Scientist: The target is a VRR-NUC domain-containing protein from Actinomycetes: MGEHRITEAELQQRIVQAAGLYGWRVAHFRPARTVQGWRTPMQGDVGVPDLILARDGRVLLAELKSDRGRPTPDQELWLEALGDHGRLWRPADWIKINSELLRRHR

The starting nanobody, numbered sequentially along its chain, is: QVQLVESGGGLVQVGGSLRLSCVVSGSVDISGEIGWYRQAPGKRREMVADIFSDGSIDYAGSVKGRFTISRDNAKKTSYLQMNNVKPEDTGVYYCRLIDGKFYWGQGTQVTVSS

Here is the predicted structure of the unmutated complex.
């Protein structure tokens, strides 16, 4: 393990900032308190990725995890269903994440 | 077009050893998260070993001390050294790479016989 690690929350903040700078529209699902505990308020299949990013016809749905966090089975099913549009992003991946958000397709 | 190809599977006697290889091709490196998963007949696919993006390694409890995962970035290859194999190690072994997206190989069969 390194001496200094950014948190999942710090990663989210960096992604939102970089994505905005690079022209992406960004939405983030936030949990809300329910009678079943903290839940994202939505219907349908559980495990939808945390972030939606869109730019110039490209769409990414990204699940954020800490460097050791594992996606749940429902989250994995979502990422597999999303194919080329799904991402699992961790703090250790920051340089690759930033490069992907910067890069434009011609 | 990223492709993962496992090899090295086969028949091995209880207590024996086997080394699996996963060669990654395409416009991706293996410095991300790479690991090995297995599926026995009638069971769900389970994690065997992972190397995370930060370089740390995790093993399933059932293989810890017997299996060793490694990678060779120059060859774009991950290895799973399987020592002291047991009948419960029988199954199809899949390589998985995460580099933003999930990438899976087609699997290689390992059969442990007495």
């Amino acid at each position: 393990m390194g001496e200094h690690r950014i948190t999942e929350a710090e990663l989210q903040q960096r992604i939102v900032q970089a994505a905005g700078l690079y022209g992406w529209r960004v939405a983030h699902f936030r949990p809300a308190r329910t009678v079943q505990g903290w839940r994202t308020p939505m219907q349908g299949d559980v495990g939808v990725p945390d972030l939606i990013l869109a730019r110039d016809g490209r769409v990414l749905l990204a699940e954020l995890k800490s460097d050791r966090g594992r996606p749940t089975p429902d989250q994995e099913l979502w990422l597999e269903a999303l194919g080329d549009h799904g991402r699992l992003w961790r703090p250790a991946d920051w340089i690759k994440i930033n490069s992907e958000l910067l890069r434009r397709h011609r | 077009q990223v492709q993962l190809v496992e090899s090295g599977g086969g028949l091995v006697q209880v207590g024996g050893s086997l080394r699996l290889s996963c060669v990654v091709s395409g416009s991706v490196d293996i410095s991300g998260e790479i690991g090995w998963y297995r599926q026995a007949p009638g069971k769900r696919r389970e994690m065997v070993a992972d190397i995370f993006s930060d370089g740390s390694i995790d093993y399933a409890g059932s293989v810890k001390g017997r299996f060793t995962i490694s990678r060779d970035n120059a060859k774009k290859t991950s290895y799973l050294q399987m020592n002291n194999v047991k009948p419960e190690d029988t199954g199809v072994y899949y390589c998985r790479l995460i580099d933003g997206k999930f990438y899976w190989g087609q699997g290689t069969q390992v059969t442990v016989s007495s």

Colleague: All structures here, and all verdicts on binding, are computed rather than measured.

Scientist: Up, down or flat: how does p.Ser31Gly + p.Asp58Tyr + p.Gly100Phe affect predicted binding?

Colleague: Far down, with no reliable pose. Originally, CDR1's Ser31 hydrogen-bonds to target Lys96, CDR2's Asp58 pairs with target Arg70, and CDR3's Gly100 makes a backbone hydrogen bond with target Leu88. Removing the first two side-chain interactions may hurt, but no mutation is isolated.

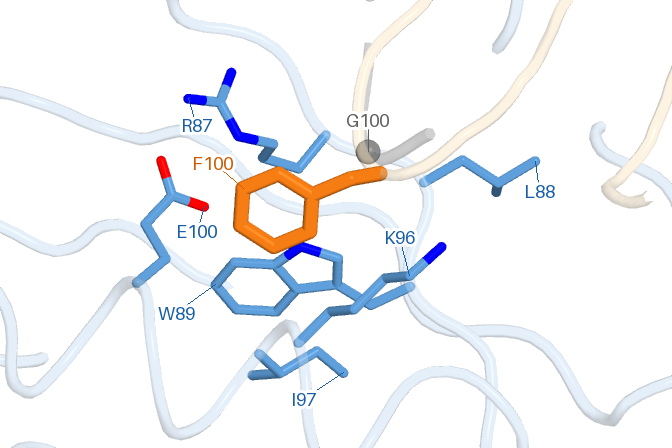
Binder p.Gly100Phe near target Leu88, Trp89 and Lys96, with the old side chain gray, the new orange and target residues blue. Only one of the repeated predictions is pictured each time, with dashes for its possible hydrogen bonds; a bond that most other predictions lack is treated as absent in the text.

Scientist: Is p.Gly32Trp + p.Glu33Trp + p.Phe102Tyr likely to make the binder stickier?

Colleague: No, likely less sticky. In CDR1, Trp32 finds no stable contact, and Trp33 trades a salt bridge with target Arg90 for packing. In CDR3, Tyr102 keeps phenylalanine's contacts with target Leu79 and Leu88 but loses Glu76. Added bulk may not repay the lost charge pairing.

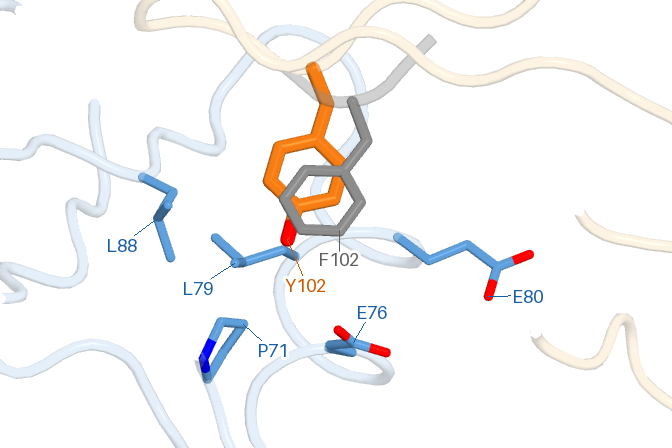
Binder p.Phe102Tyr near target Glu76, Leu79 and Leu88.

Scientist: Is p.Phe52Glu beneficial, detrimental or neutral?

Colleague: Detrimental, by prediction. This CDR2 ring lies against target Arg68 and Arg90. Glutamate instead forms a salt bridge with target Arg70, which binder Met47 stops touching. Arginine's flat end stacks well on aromatic rings, which may matter more here than another charge.

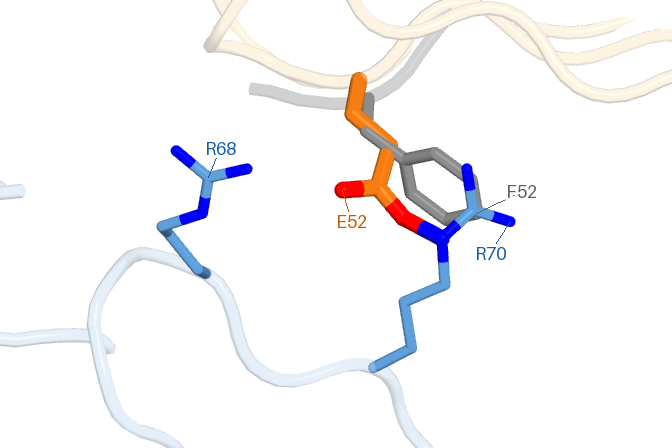
Binder p.Phe52Glu near target Arg68 and Arg70, with the old binder overlaid on the new pose.

Scientist: Does p.Phe52Glu + p.Arg96His + p.Ile98Val improve affinity?

Colleague: No, predicted affinity drops sharply, and the pose is uncertain. Besides removing the ring again, this replaces CDR3's Arg96, which pairs with target Glu76, and shortens Ile98, which rests on target Leu88. Either could deepen the loss.

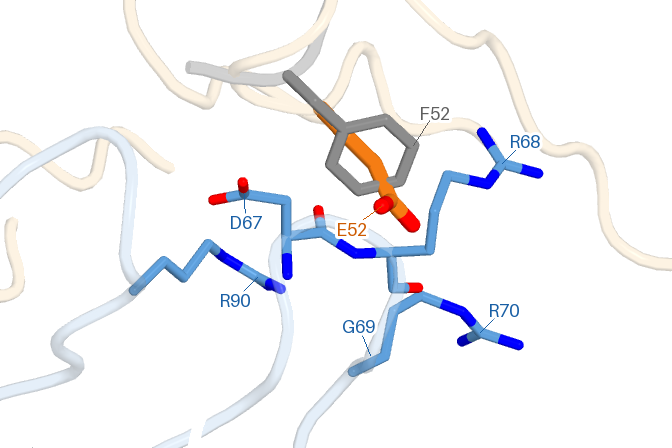
Binder p.Phe52Glu near target Arg68, Arg70 and Arg90.

Scientist: Would p.Asp54Phe + p.Asp58Asn + p.Arg96Ser be worth keeping?

Colleague: No, modelled binding declines. CDR2's Asp54 pairs with target Arg5 and Arg68, whereas phenylalanine only leans on target Asp67. Binder Asn58 and Ser96 lose their salt bridges too. New framework contacts with target Asp74 and Glu76 apparently cannot compensate.

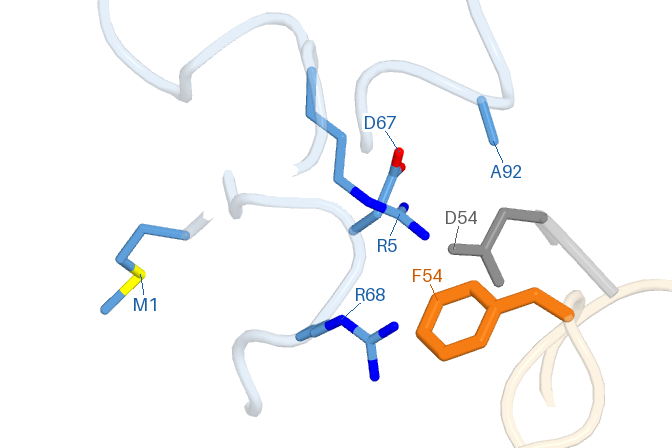
Binder p.Asp54Phe near target Arg5, Asp67 and Arg68.

Scientist: Which way does binding go with p.Glu33Lys + p.Ser53Thr + p.Lys101Ala?

Colleague: Far down in the prediction, without a trustworthy pose. Binder Lys33 could repel target Arg90, and alanine cannot reproduce CDR3 Lys101's salt bridge to target Asp84. Threonine might preserve CDR2 Ser53's hydrogen bond to target Asp93, but that remains unknown.

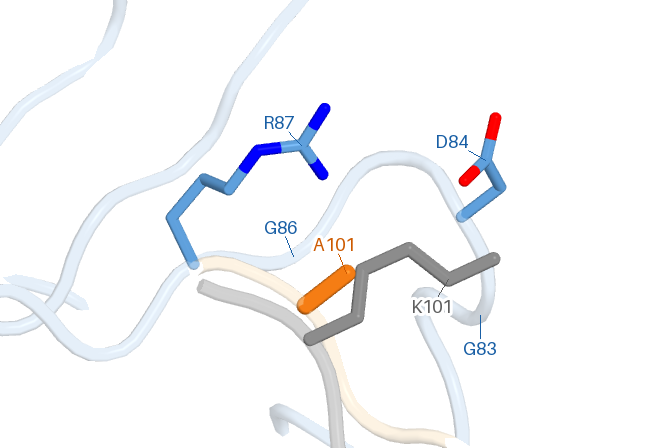
Binder p.Lys101Ala near target Asp84 and Arg87.

Scientist: Is the binder likely stickier with p.Glu33Asp + p.Asp50Glu + p.Gly100Glu?

Colleague: No, likely less sticky. Binder Asp33 still reaches target Arg90, but lengthening CDR2's Asp50 loses target Arg70. Binder Glu100 gains packing on target Trp89 and Lys96, yet approaches the target's own Glu100. Misplaced reach and repulsion are both plausible causes.

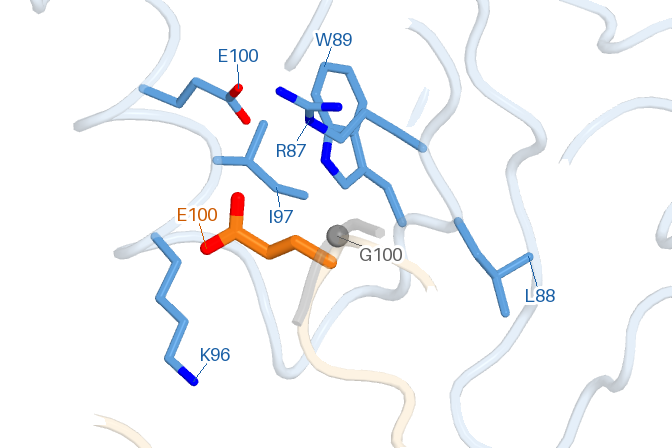
Binder p.Gly100Glu near target Trp89, Lys96 and Glu100.

Scientist: Which label fits p.Phe102Met: beneficial, detrimental or neutral?

Colleague: Beneficial in the model, so it becomes the current lead. Phenylalanine touches target Glu76, Leu79 and Leu88, while methionine here keeps just Leu79. Its flexible, nonpolar chain may fit this helix more comfortably, but the contacts don't explain the gain.

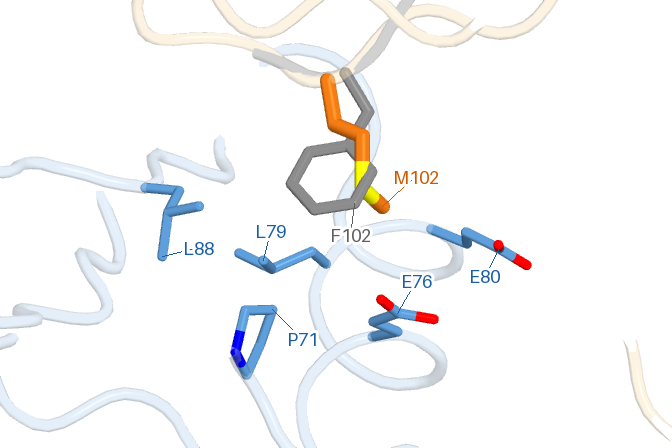
Binder p.Phe102Met near target Glu76, Leu79 and Leu88.

Scientist: Does affinity improve with p.Ser56Asp + p.Gly100Leu + p.Met102Leu?

Colleague: No, predicted affinity is about steady, and the current lead stays. CDR2's Asp56 turns a hydrogen bond with target Arg68 into a salt bridge. Binder Leu100 adds packing on target Trp89, Asp93 and Lys96, and Leu102 touches target Glu76 and Leu79. Losses elsewhere, including binder Ser53's hydrogen bond, may offset these.

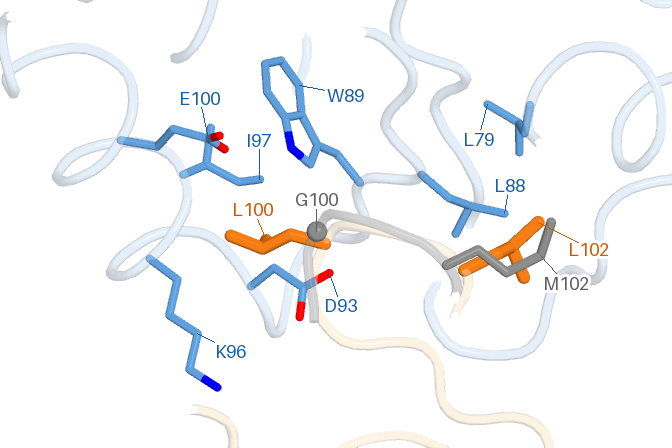
Binder p.Gly100Leu + p.Met102Leu near target Leu79, Trp89 and Lys96.

Scientist: Is p.Glu33Tyr + p.Gly100Glu + p.Lys101Trp worth adopting?

Colleague: No, computed binding declines steeply, with no dependable pose. The binder gives up the charges that pair with target Arg90 and Asp84, and again brings an acid toward target Glu100. Any of these could contribute.

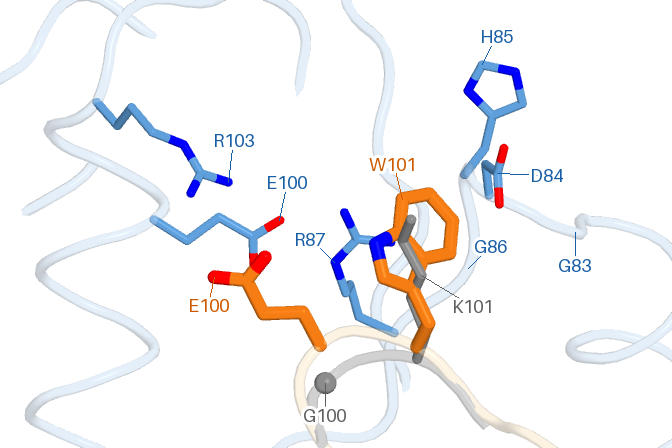
Binder p.Lys101Trp + p.Gly100Glu near target Asp84, Arg87 and Glu100, with the variant overlaid on the earlier design's pose.

Scientist: Up, down or flat for p.Lys101His?

Colleague: Down, as predicted. Histidine hydrogen-bonds to target Arg87 but loses lysine's salt bridge with target Asp84. Being shorter and mostly uncharged, it suggests by contrast that this position needs a long, positive side chain.

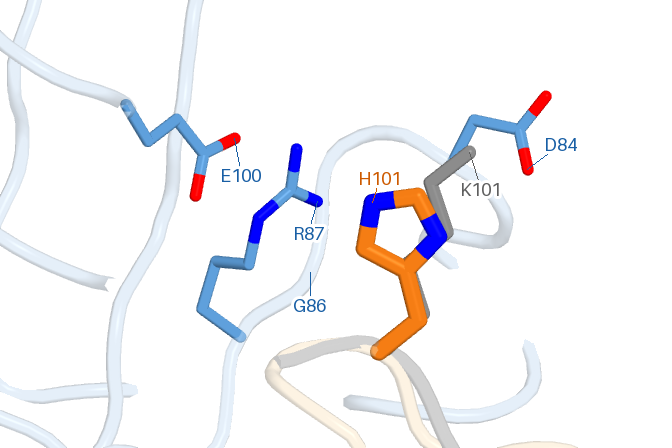
Binder p.Lys101His near target Asp84 and Arg87.

Scientist: Should p.Asp50Tyr + p.Asp54His + p.Lys101Tyr make it stickier?

Colleague: No, likely far less sticky, and no convincing pose emerges. Binder Asp54 only grazes target Arg68 in the current lead, so the likelier costs are the salt bridges from Asp50 to target Arg70 and from Lys101 to target Asp84.

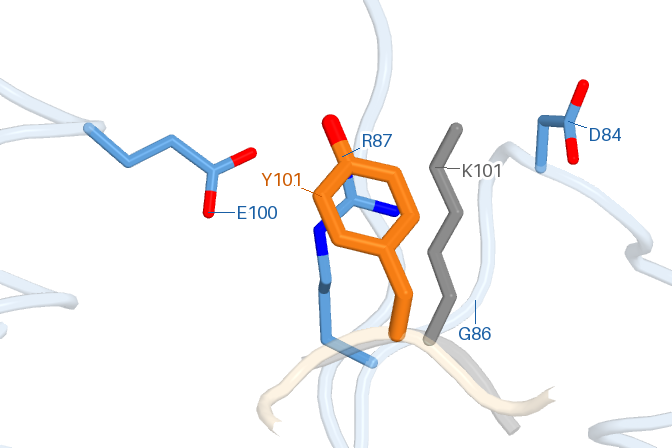
Binder p.Lys101Tyr near target Asp84 and Arg87.

Scientist: How would you label p.Glu33Phe + p.Gly100Tyr + p.Lys101His?

Colleague: Strongly detrimental, by prediction. Binder Tyr100 nestles against target Trp89, Lys96 and Ile97 and hydrogen-bonds to target Glu100. However, binder Phe33 and His101 merely touch their former salt-bridge partners, and binder Asp29 loses its bridge to target Lys96. Broad packing apparently cannot replace those pairs.

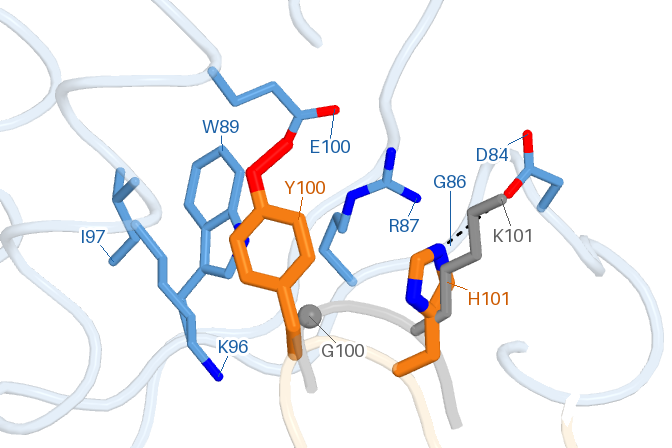
Binder p.Gly100Tyr + p.Lys101His near target Asp84, Trp89 and Glu100.

Scientist: Can you tell me whether p.Asp54Arg + p.Ser56Phe + p.Lys101Arg improves affinity?

Colleague: Yes, predicted affinity improves, and all three join the current lead. Binder Arg54 pairs with target Glu3, despite nearby Arg5. Phe56 replaces a hydrogen bond to target Arg68 with ring packing. Arg101 keeps the bridge to target Asp84 and touches target Gly83. The credit can't be divided.

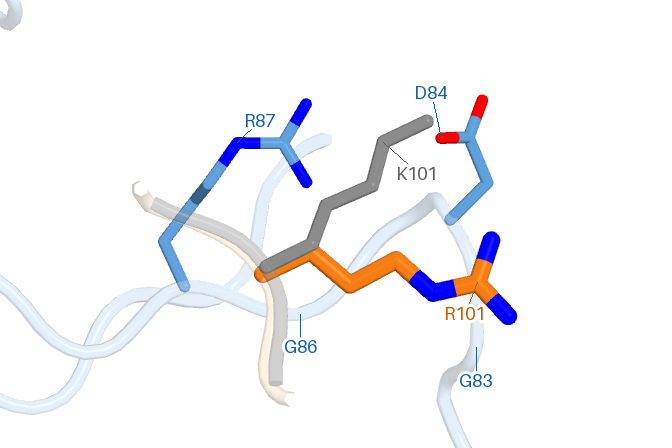
Binder p.Lys101Arg near target Gly83, Asp84 and Arg87.

Scientist: Would p.Asp29Gly + p.Arg54Tyr + p.Met102Tyr be worth keeping?

Colleague: No, modelled binding falls a long way. CDR1's Gly29 abandons the salt bridge with target Lys96, and Tyr54 exchanges target Glu3 for a hydrogen bond to target Asp67's backbone. Binder Tyr102 gains target Pro71, Leu88 and a hydrogen bond to Glu76, but the lost charge pairs may outweigh that.

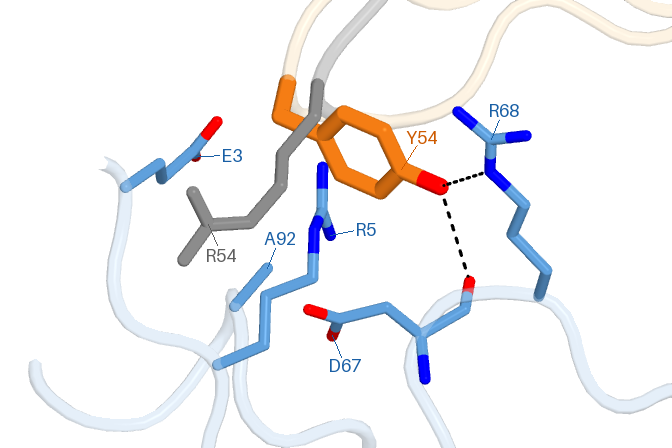
Binder p.Arg54Tyr near target Glu3, Asp67 and Ala92.

Scientist: Up, down or flat with p.Arg54Asp + p.Ile98Phe + p.Gly100Leu?

Colleague: Up in the prediction, giving a new current lead. Binder Asp54 returns, pairing with target Arg68 instead of Glu3. Phe98 extends isoleucine's contact with target Leu88 to Pro71. Leu100 keeps the backbone bond while covering target Trp89, Asp93, Lys96 and Glu100. Fuller packing with the main salt bridges intact may explain the gain, though no mutation is isolated.

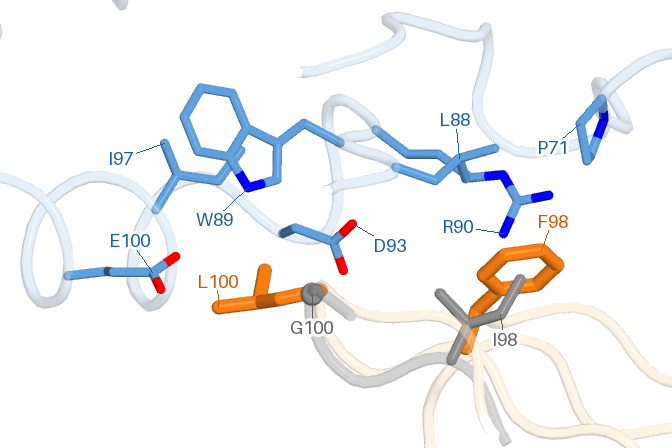
Binder p.Gly100Leu + p.Ile98Phe near target Pro71, Leu88 and Trp89.

Scientist: Which design is best overall?

Colleague: That one, carrying p.Ser56Phe + p.Ile98Phe + p.Gly100Leu + p.Lys101Arg + p.Phe102Met. It is predicted to bind far better than the start, with a confidently modelled interface: QVQLVESGGGLVQVGGSLRLSCVVSGSVDISGEIGWYRQAPGKRREMVADIFSDGFIDYAGSVKGRFTISRDNAKKTSYLQMNNVKPEDTGVYYCRLFDLRMYWGQGTQVTVSS

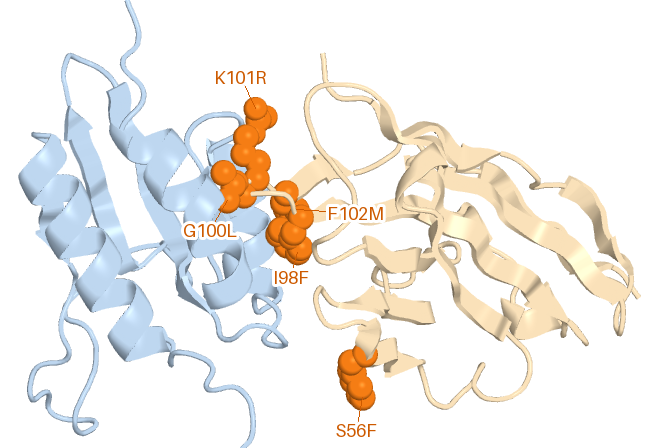
The final complex, target pale blue and binder pale orange, with side chains differing from the start as orange spheres.

Scientist: What does this target want from a binder?

Colleague: The predictions favor packing surrounded by matched charges. That means binder acids at 29 and 99 for target Lys96, at 33 for Arg90, and at 50 and 58 for Arg70, with binder arginines at 96 and 101 for target Glu76 and Asp84. Binder position 54 accommodates either aspartate or arginine.

For packing, they favor binder phenylalanines at 52 and 56 against target Arg68, phenylalanine at 98 over Pro71 and Leu88, and methionine at 102 by Leu79. Binder leucine at 100 covers target Trp89 while its backbone bonds to Leu88.

They disfavor glutamate at binder 52, histidine at 101 and, less certainly, an acid or aromatic at 100. Most of this evidence comes from combined mutations, but it repeatedly warns against trading the main salt bridges for bulk.